# Designing a minibinder against a bacterial proteinase inhibitor I4 serpin

This site on the bacterial proteinase inhibitor I4 serpin posed a mixed chemical problem. Exposed strand backbone offered hydrogen bonds, while the surrounding surface combined several glycines with scattered nonpolar side chains and a lysine. A 66-residue minibinder had to match the polar groups and fit the uneven surface between them.

Target sequence: MKKECVAAILWLLLVGSTGQAADDLQAFPPAGAGMVRFVLPLPEQDDESAFKLELIVGKTVRIDAQNNYFFGGKIEEEVVHDLGTTLYRVSTIGPMAGTIMAVDANTPKVDRFITLGGGPYFIRYNSRLPVVIYVPEGASVRYRLWSAGPEIQVVGEG

Starting binder sequence: MTYKEFKEMLRRNGIYINPEKEVEFTKDGDSYFITFFDIDGQEWEVIVDKKSFEEIKRTYEEEEQQ

The predicted pose of the binder on its target:
Amino acid sequence: MKKECVAAILWLLLVGSTGQAADDLQAFPPAGAGMVRFVLPLPEQDDESAFKLELIVGKTVRIDAQNNYFFGGKIEEEVVHDLGTTLYRVSTIGPMAGTIMAVDANTPKVDRFITLGGGPYFIRYNSRLPVVIYVPEGASVRYRLWSAGPEIQVVGEG
Amino acid sequence: MTYKEFKEMLRRNGIYINPEKEVEFTKDGDSYFITFFDIDGQEWEVIVDKKSFEEIKRTYEEEEQQ
Repeated sequence: MKKECVAAILWLLLVGSTGQAADDLQAFPPAGAGMVRFVLPLPEQDDESAFKLELIVGKTVRIDAQNNYFFGGKIEEEVVHDLGTTLYRVSTIGPMAGTIMAVDANTPKVDRFITLGGGPYFIRYNSRLPVVIYVPEGASVRYRLWSAGPEIQVVGEG
Repeated sequence: MTYKEFKEMLRRNGIYINPEKEVEFTKDGDSYFITFFDIDGQEWEVIVDKKSFEEIKRTYEEEEQQ
């Protein structure tokens, strides 16, 4: 119930502003075959330079909880010429690499969100334009907000 | 994907194949595995598609001859 209510509320908010958002998005290309476009609008913040946005791309895999895994692949930037801004693309999700720790055959597998290696991938926080990212079908996009601590400190001479 | 490209993908993740150990290529049913030790002694396994497996293996064998 809670997750369906949250999804419905988010969907209604998008519908309520669709005229503005749809017009802004017209300059971004549609997703090509085998690709999905994700859109993240950013709320306005006081002093946006104090923030970074981490983009996280991955796939949920049913696998052991004991080993470390990552996918090959990378997030790349492309210029949207008409807007003077960028879009983001992961053209392929590459091979999955993992450690080899012995796992008992009776140990249950779990759903894990396995991400691209080589991270983290940071972008500037800019609420004037949405973050638009294209990934292969089956992958999904998550994000994390990073903020600077309040104090700038002095390093002593050594 | 060539073996050189495979090594570069691993390097971007802080993983360096141990040059004094063999890289192993194994298939199990429809799955293709590349297994190696890194320079810290950690063993890794990479699951690849058939096309990548064959190309990495071929180019690895070429590099080993040099």

All structures were computed, so every binding effect described here is a prediction rather than a measurement.

In the starting design, binder E43, E45 and I47, on the third strand, formed backbone hydrogen bonds with target I100, G98 and M96, respectively. The binder's first helix lay against target F70, G72 and P95. A script chose the substitutions, all in the binder, and each variant was built on and compared with the incumbent, the best design up to that point.

## I15 to M, E45 to F

Changing I to M at position 15 and E to F at position 45 was predicted to be neutral. Loop residue M15 still met target F70, and the F45 ring extended the strand's contacts to target Y69, M96 and T99, while binder M9 lost target G72. The broader coverage brought no net advantage, and the starting design stayed.

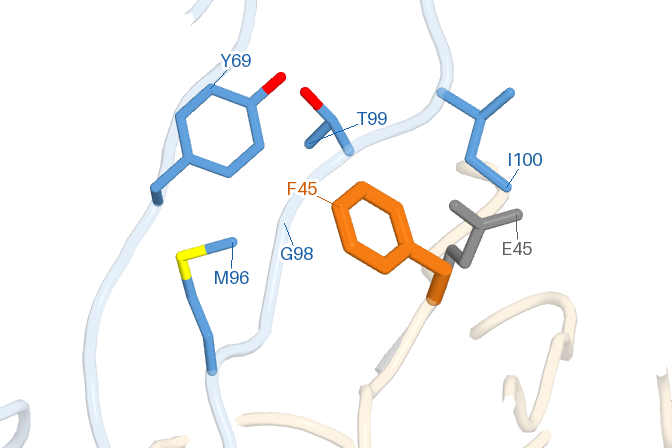
E to F at position 45, with the old side chain gray, the new one orange, and target Y69, M96, G98, T99 and I100 blue. These views use one predicted model apiece and draw its polar contacts as dashes; some don't hold up in repeat predictions, and the text doesn't count them.

## Q42 to Y, W44 to Y

Q to Y at position 42, together with W to Y at position 44, was predicted to destabilize the complex. On the third strand, Q42 had rested against target T99, and W44 had spanned target F70, G98 and T99. The variant could not be placed reliably. Tyrosine may have covered that surface less well than the larger indole, though neither substitution was tested alone.

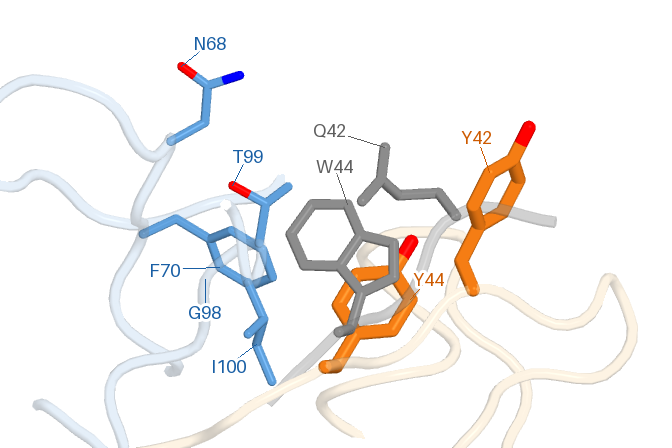
W to Y at position 44 and Q to Y at position 42, near target F70, G98 and T99.

## N13 to L, I47 to L

The variant with N to L at position 13 and I to L at position 47 was predicted to be deleterious. In the first helix, N13 had contacted target F70 and G117 and hydrogen-bonded to the G118 backbone. Leucine's side chain cannot make that bond, whereas it could in principle preserve position 47's backbone pairing. This suggested position 13 as the cause, but the new binding geometry was uncertain.

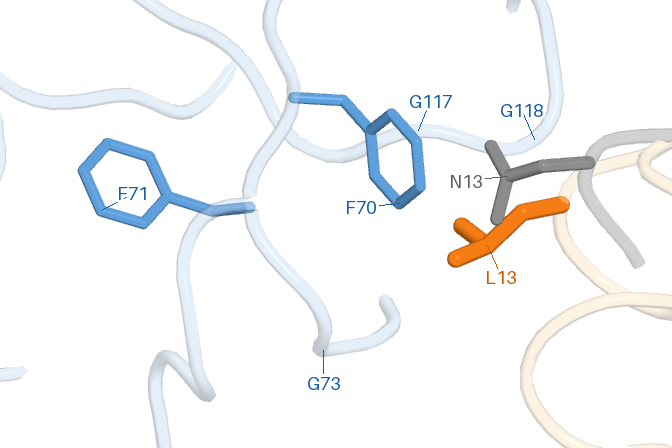
N to L at position 13, with target F70, G117 and G118.

## W44 to N, E45 to I

A destabilized complex was predicted for W to N at position 44 with E to I at position 45. These strand neighbors had covered target F70 and G98 through I100, and no dependable arrangement emerged for their replacements. Small, polar asparagine plausibly gave up much of tryptophan's nonpolar contact, although isoleucine may also have contributed.

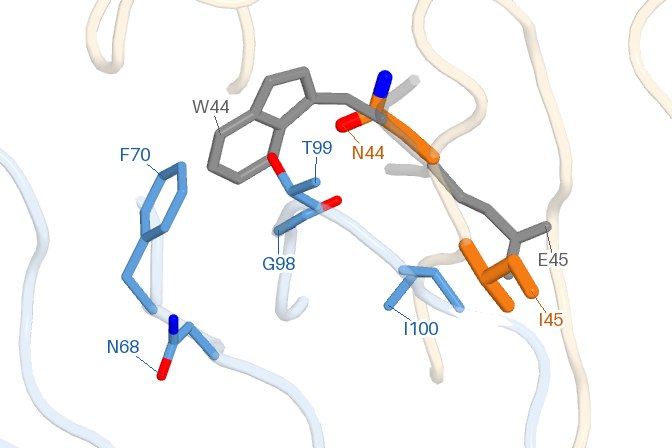
E to I at position 45 and W to N at position 44, beside target F70, G98, T99 and I100.

## I15 to Y, W44 to T, V46 to L

Combining I to Y at position 15, W to T at position 44 and V to L at position 46 was predicted to be deleterious. Binder I15 and W44 had shared target F70, while V46 had met target P95 and A97. Redistributing their bulk may have spoiled the fit, but the model was too uncertain to show how.

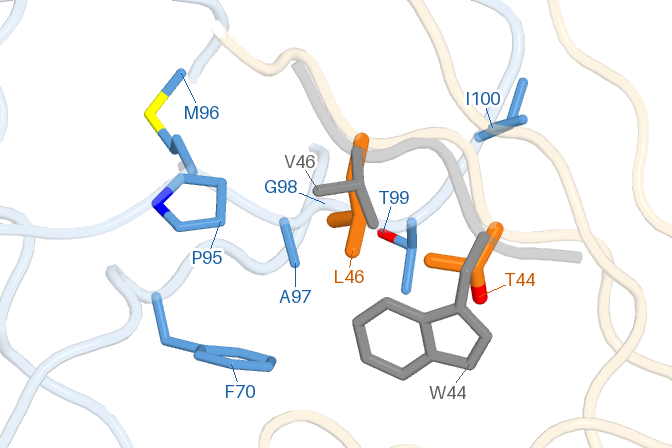
W to T at position 44 and V to L at position 46, laid onto the earlier design's pose near target F70 and P95 through I100.

## N13 to L, V46 to Y

N to L at position 13 plus V to Y at position 46 was predicted to destabilize the complex. The variant's contacts could not be assigned. Leucine again removed the amide that bonded to target G118, and tyrosine may have crowded target P95 and A97. The starting design remained the incumbent.

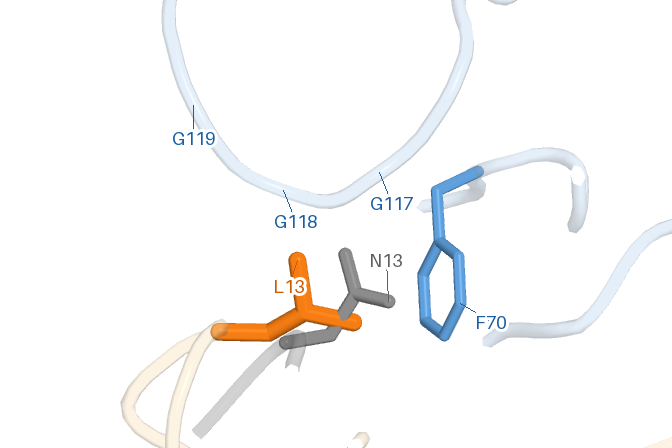
N to L at position 13, alongside target F70, G117, G118 and G119.

## I47 to T, E61 to K

I to T at position 47 plus E to K at position 61 was predicted to stabilize the complex. Threonine, a polar, beta-branched residue suited to strands, kept the backbone bond to target M96. Position 61, in the second helix, had no lasting target contact before or after. The contacts did not explain the gain, and both substitutions were carried forward.

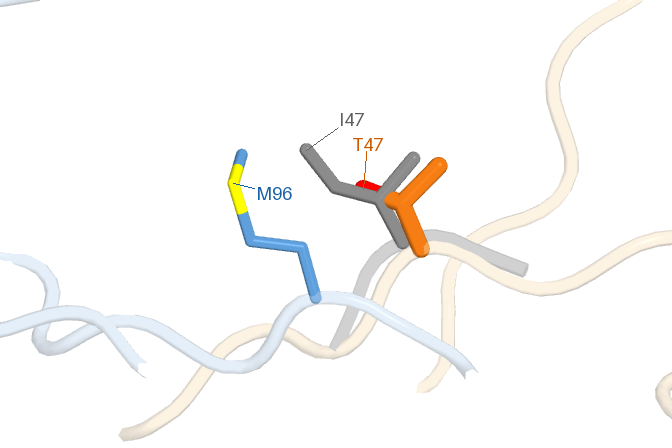
I to T at position 47, next to target M96.

## M9 to F, R12 to A

The prediction was neutral for M to F at position 9 with R to A at position 12, both in the first helix. F9 kept methionine's contacts with target G72 and P95 and added F70, while either residue at position 12 only grazed target G118. An aromatic ring appeared to be tolerated here, but the incumbent stood.

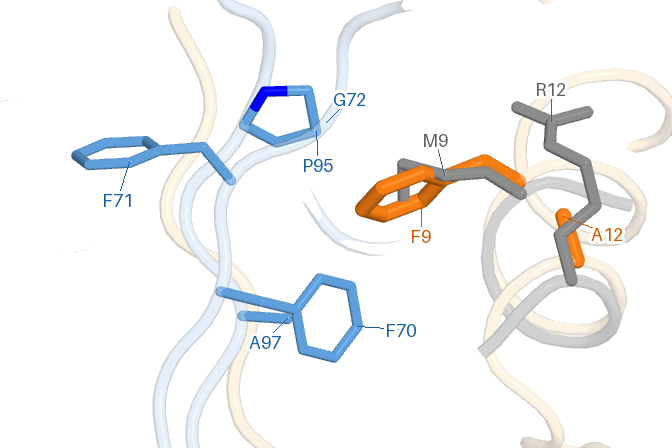
M to F at position 9 and R to A at position 12, with target F70, G72 and P95.

## T35 to A, Q42 to R, E43 to G

Together, T to A at position 35, Q to R at position 42 and E to G at position 43 were predicted to be neutral. Position 35, on the second strand, lost a faint contact with target I100, and R42 still met target T99. G43 gave up packing against I100 but retained the backbone bond, suggesting that the glutamate side chain was dispensable.

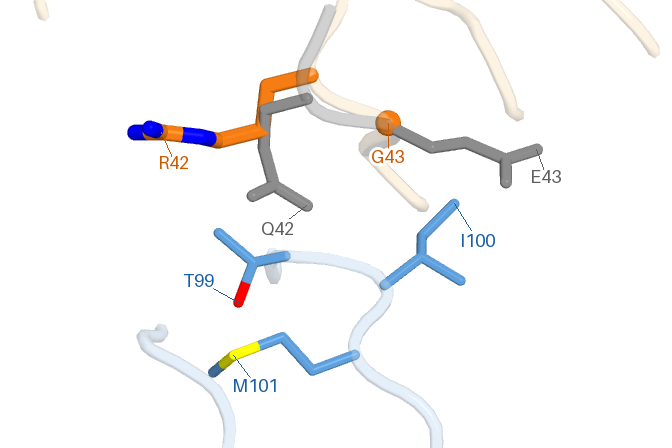
E to G at position 43 and Q to R at position 42, near target T99, I100 and M101.

## E45 to I, V48 to S

Substituting E to I at position 45 and V to S at position 48 was predicted to destabilize the complex severely. E45 had leaned on target I100 and loop residue V48 on target P95, but the variant had no trustworthy placement. Serine may have suited the nonpolar proline ring poorly. Isoleucine, now present in two deleterious variants, was also suspect.

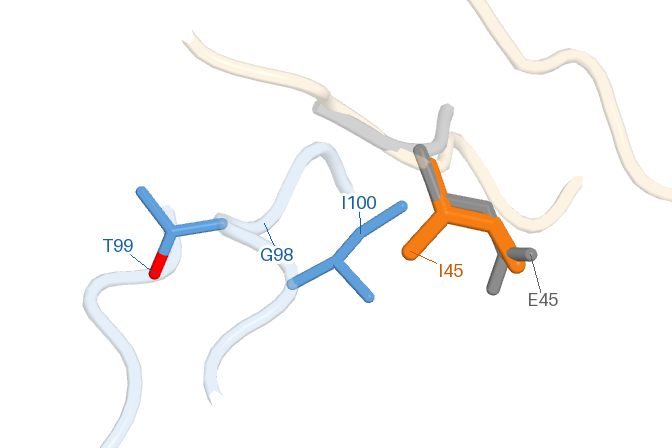
E to I at position 45, beside target G98, T99 and I100.

## Q42 to K, E43 to Y

Q to K at position 42 with E to Y at position 43 was predicted to be strongly deleterious. The original residues had contacted target T99 and I100; where their replacements sat was unclear. Since a positive charge had been tolerated at position 42, the bulky tyrosine seemed the likelier cause.

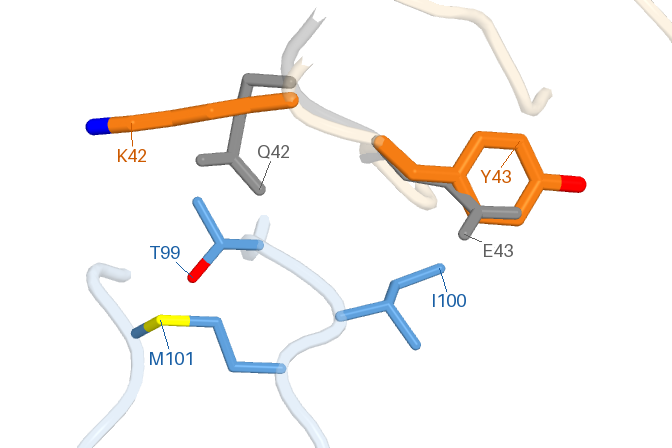
E to Y at position 43 and Q to K at position 42, with target T99, I100 and M101.

## Q42 to M, E43 to Y, E45 to D

The combination of Q to M at position 42, E to Y at position 43 and E to D at position 45 was predicted to destabilize the complex greatly. The earlier pairing with target G98 and I100 could no longer be modeled with confidence. Y43 was again implicated, and aspartate's low preference for strands may have added to the cost.

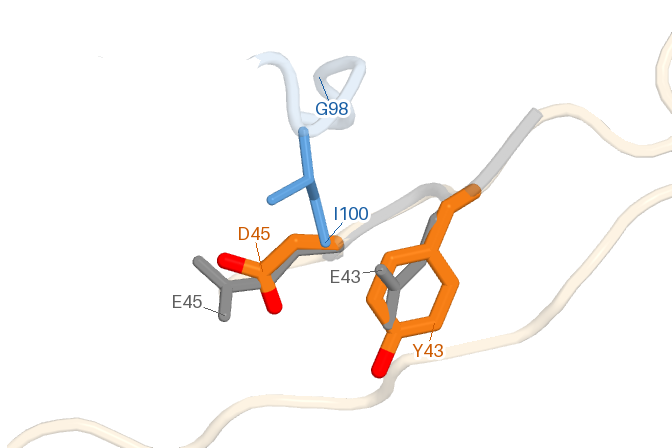
E to D at position 45 and E to Y at position 43, near target G98 and I100.

## I39 to T, E45 to R

Changing I to T at position 39 and E to R at position 45 was predicted to be beneficial. Loop position 39 made no persistent target contact in either form. R45, like glutamate, bonded through its backbone to target G98 and lay against I100, which its long aliphatic stem could suit. These unchanged contacts left the gain unexplained. Both substitutions entered the incumbent.

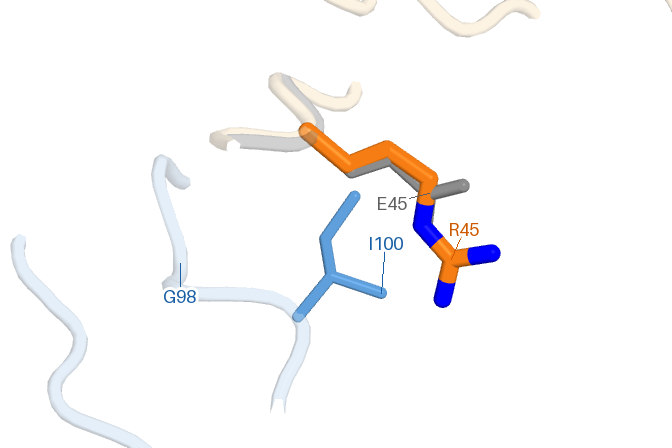
E to R at position 45, with target G98 and I100.

## T47 to E, Q65 to N

T to E at position 47 and Q to N at position 65 were jointly predicted to be deleterious. The backbone bond from position 47 to target M96 survived, and position 65, in the second helix, remained outside the steady interface. The contacts gave no explanation, although glutamate may have supported the strand less well than threonine.

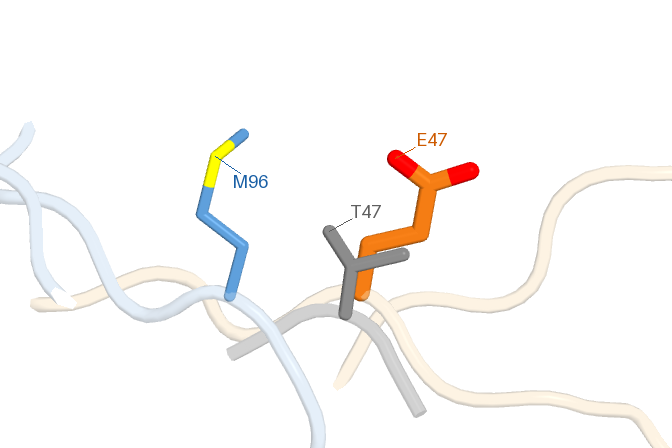
T to E at position 47, beside target M96.

## R12 to E, T47 to E

Pairing R to E at position 12 with T to E at position 47 was predicted to destabilize the complex. In the incumbent, R12 sat near the similarly charged target K74, and E12 formed a salt bridge there instead. E47 kept its bond to target M96, but binder M9 lost target G72. E47, shared with the preceding variant, probably outweighed any help from the bridge.

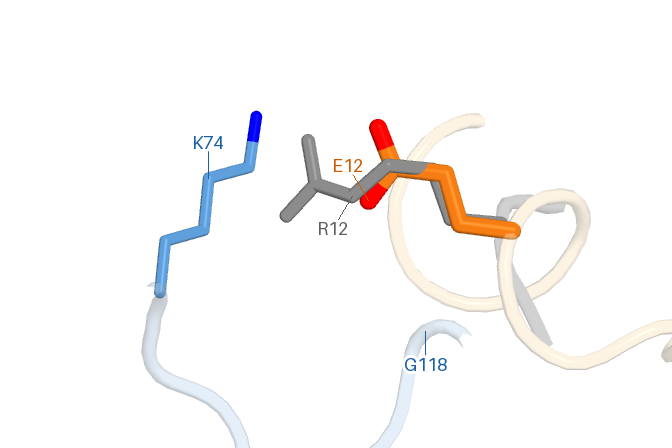
R to E at position 12, near target K74 and G118.

## R12 to E, P19 to K, T59 to K

R to E at position 12, P to K at position 19 and T to K at position 59 were together predicted to stabilize the complex. E12 again replaced like charges with a salt bridge to target K74. Loop position 19 and helix position 59 never engaged the target consistently. Charge matching was a plausible cause, though not an isolated one, and all three substitutions were kept.

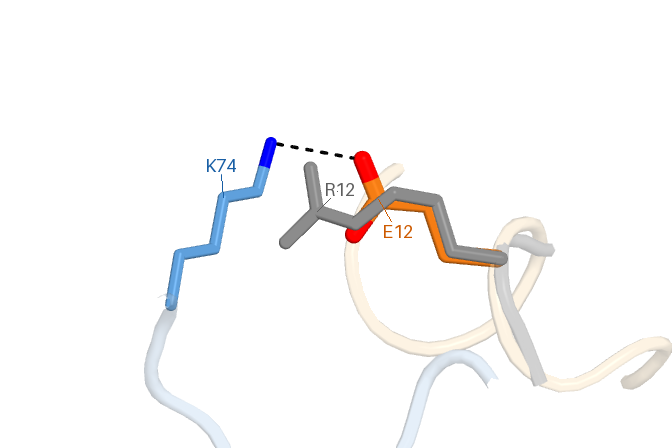
R to E at position 12, with target K74.

## E12 to S, V48 to T

The variant carrying E to S at position 12 and V to T at position 48 was predicted to be neutral. S12 lost the salt bridge and only brushed target G118, T48 made scant contact with target P95, and binder M9 gained target F70. Removing arginine may therefore have mattered more than forming the bridge, or the new contact compensated. The incumbent was retained.

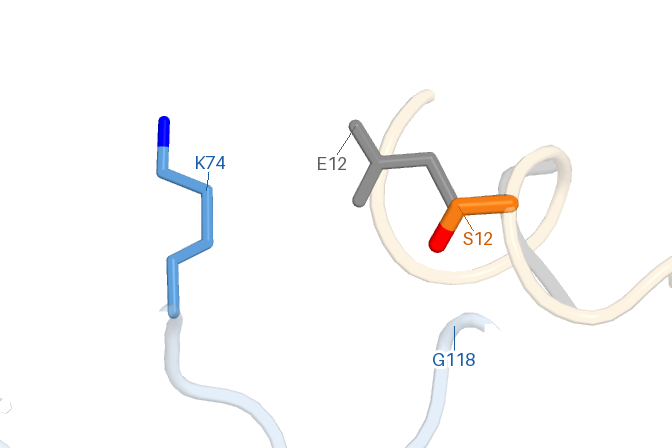
E to S at position 12, alongside target K74 and G118.

## E12 to D, N13 to M, R45 to Y

Introducing E to D at position 12, N to M at position 13 and R to Y at position 45 was predicted to be deleterious. D12 preserved the bridge to target K74, M13 added target F71 and A97, and Y45 reached target Y69 and T99. However, the hydrogen bond to target G118 disappeared, and binder I15 lost target F70. Those losses may have outweighed the added packing.

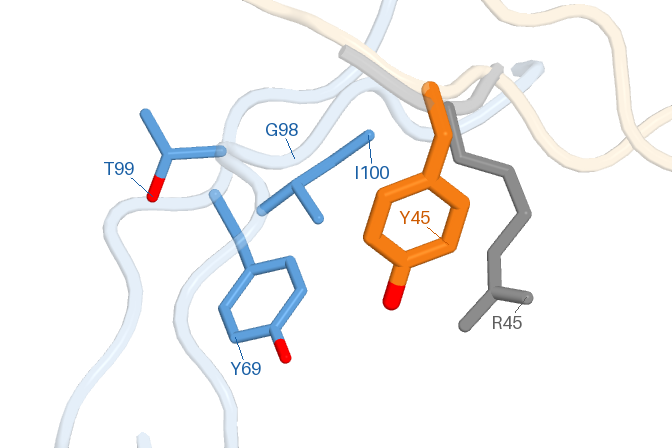
R to Y at position 45, with target Y69, G98, T99 and I100.

## N13 to Q, R45 to L

For N to Q at position 13 with R to L at position 45, the predicted effect was neutral. Glutamine retained an amide, the bond to target G118 and the contacts with target F70 and G117. L45 preserved arginine's contacts with target G98 and I100, suggesting that positive charge was not essential there. Neither substitution was adopted.

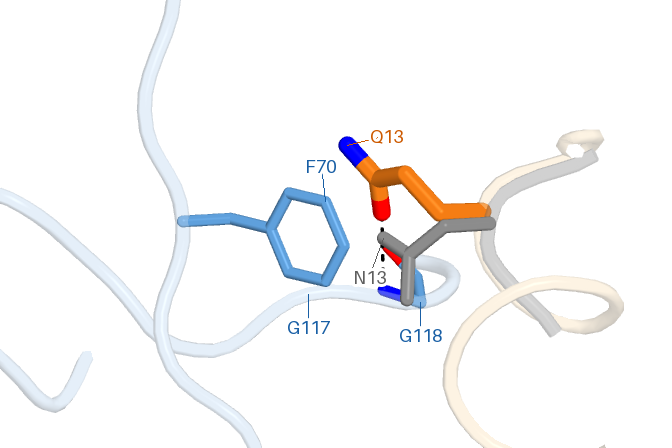
N to Q at position 13, near target F70, G117 and G118.

## The resulting design

The best design carried R to E at position 12, P to K at position 19, I to T at position 39, E to R at position 45, I to T at position 47, T to K at position 59 and E to K at position 61. It was predicted to form a far more stable complex than the starting design, with a confidently modeled interface in which binder M1 also met target P95.

Final binder sequence: MTYKEFKEMLRENGIYINKEKEVEFTKDGDSYFITFFDTDGQEWRVTVDKKSFEEIKRKYKEEEQQ

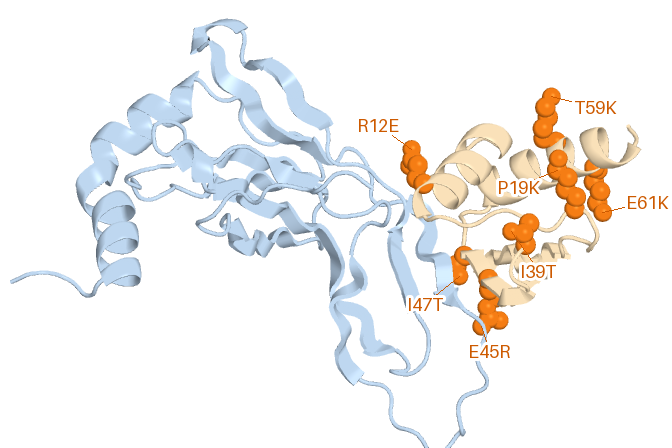
The whole final complex, with the target pale blue, the binder pale orange and side chains that differ from the start as orange spheres.

## What the predictions favored

The predictions favored a binder strand paired through positions 43, 45 and 47 with the backbone of target I100, G98 and M96. Glutamate or glycine suited position 43, arginine or leucine position 45, and threonine position 47. Nonpolar binder M9, I15, W44, V46 and V48 covered the surface around target F70 and P95, with glutamine or arginine at position 42 against target T99. In the first helix, the models preferred an amide at position 13 for target G118, and an acidic or small polar residue at position 12 near target K74.

Because substitutions came in groups, the warnings remained inferences. The predictions disfavored shrinking W44, making position 13 nonpolar and enlarging V46, as well as tyrosine at 43, isoleucine or aspartate at 45, glutamate at 47 and serine at 48. Variants that added aromatic contacts brought no predicted gain, so preserving the hydrogen bonds and existing nonpolar fit appeared the better course.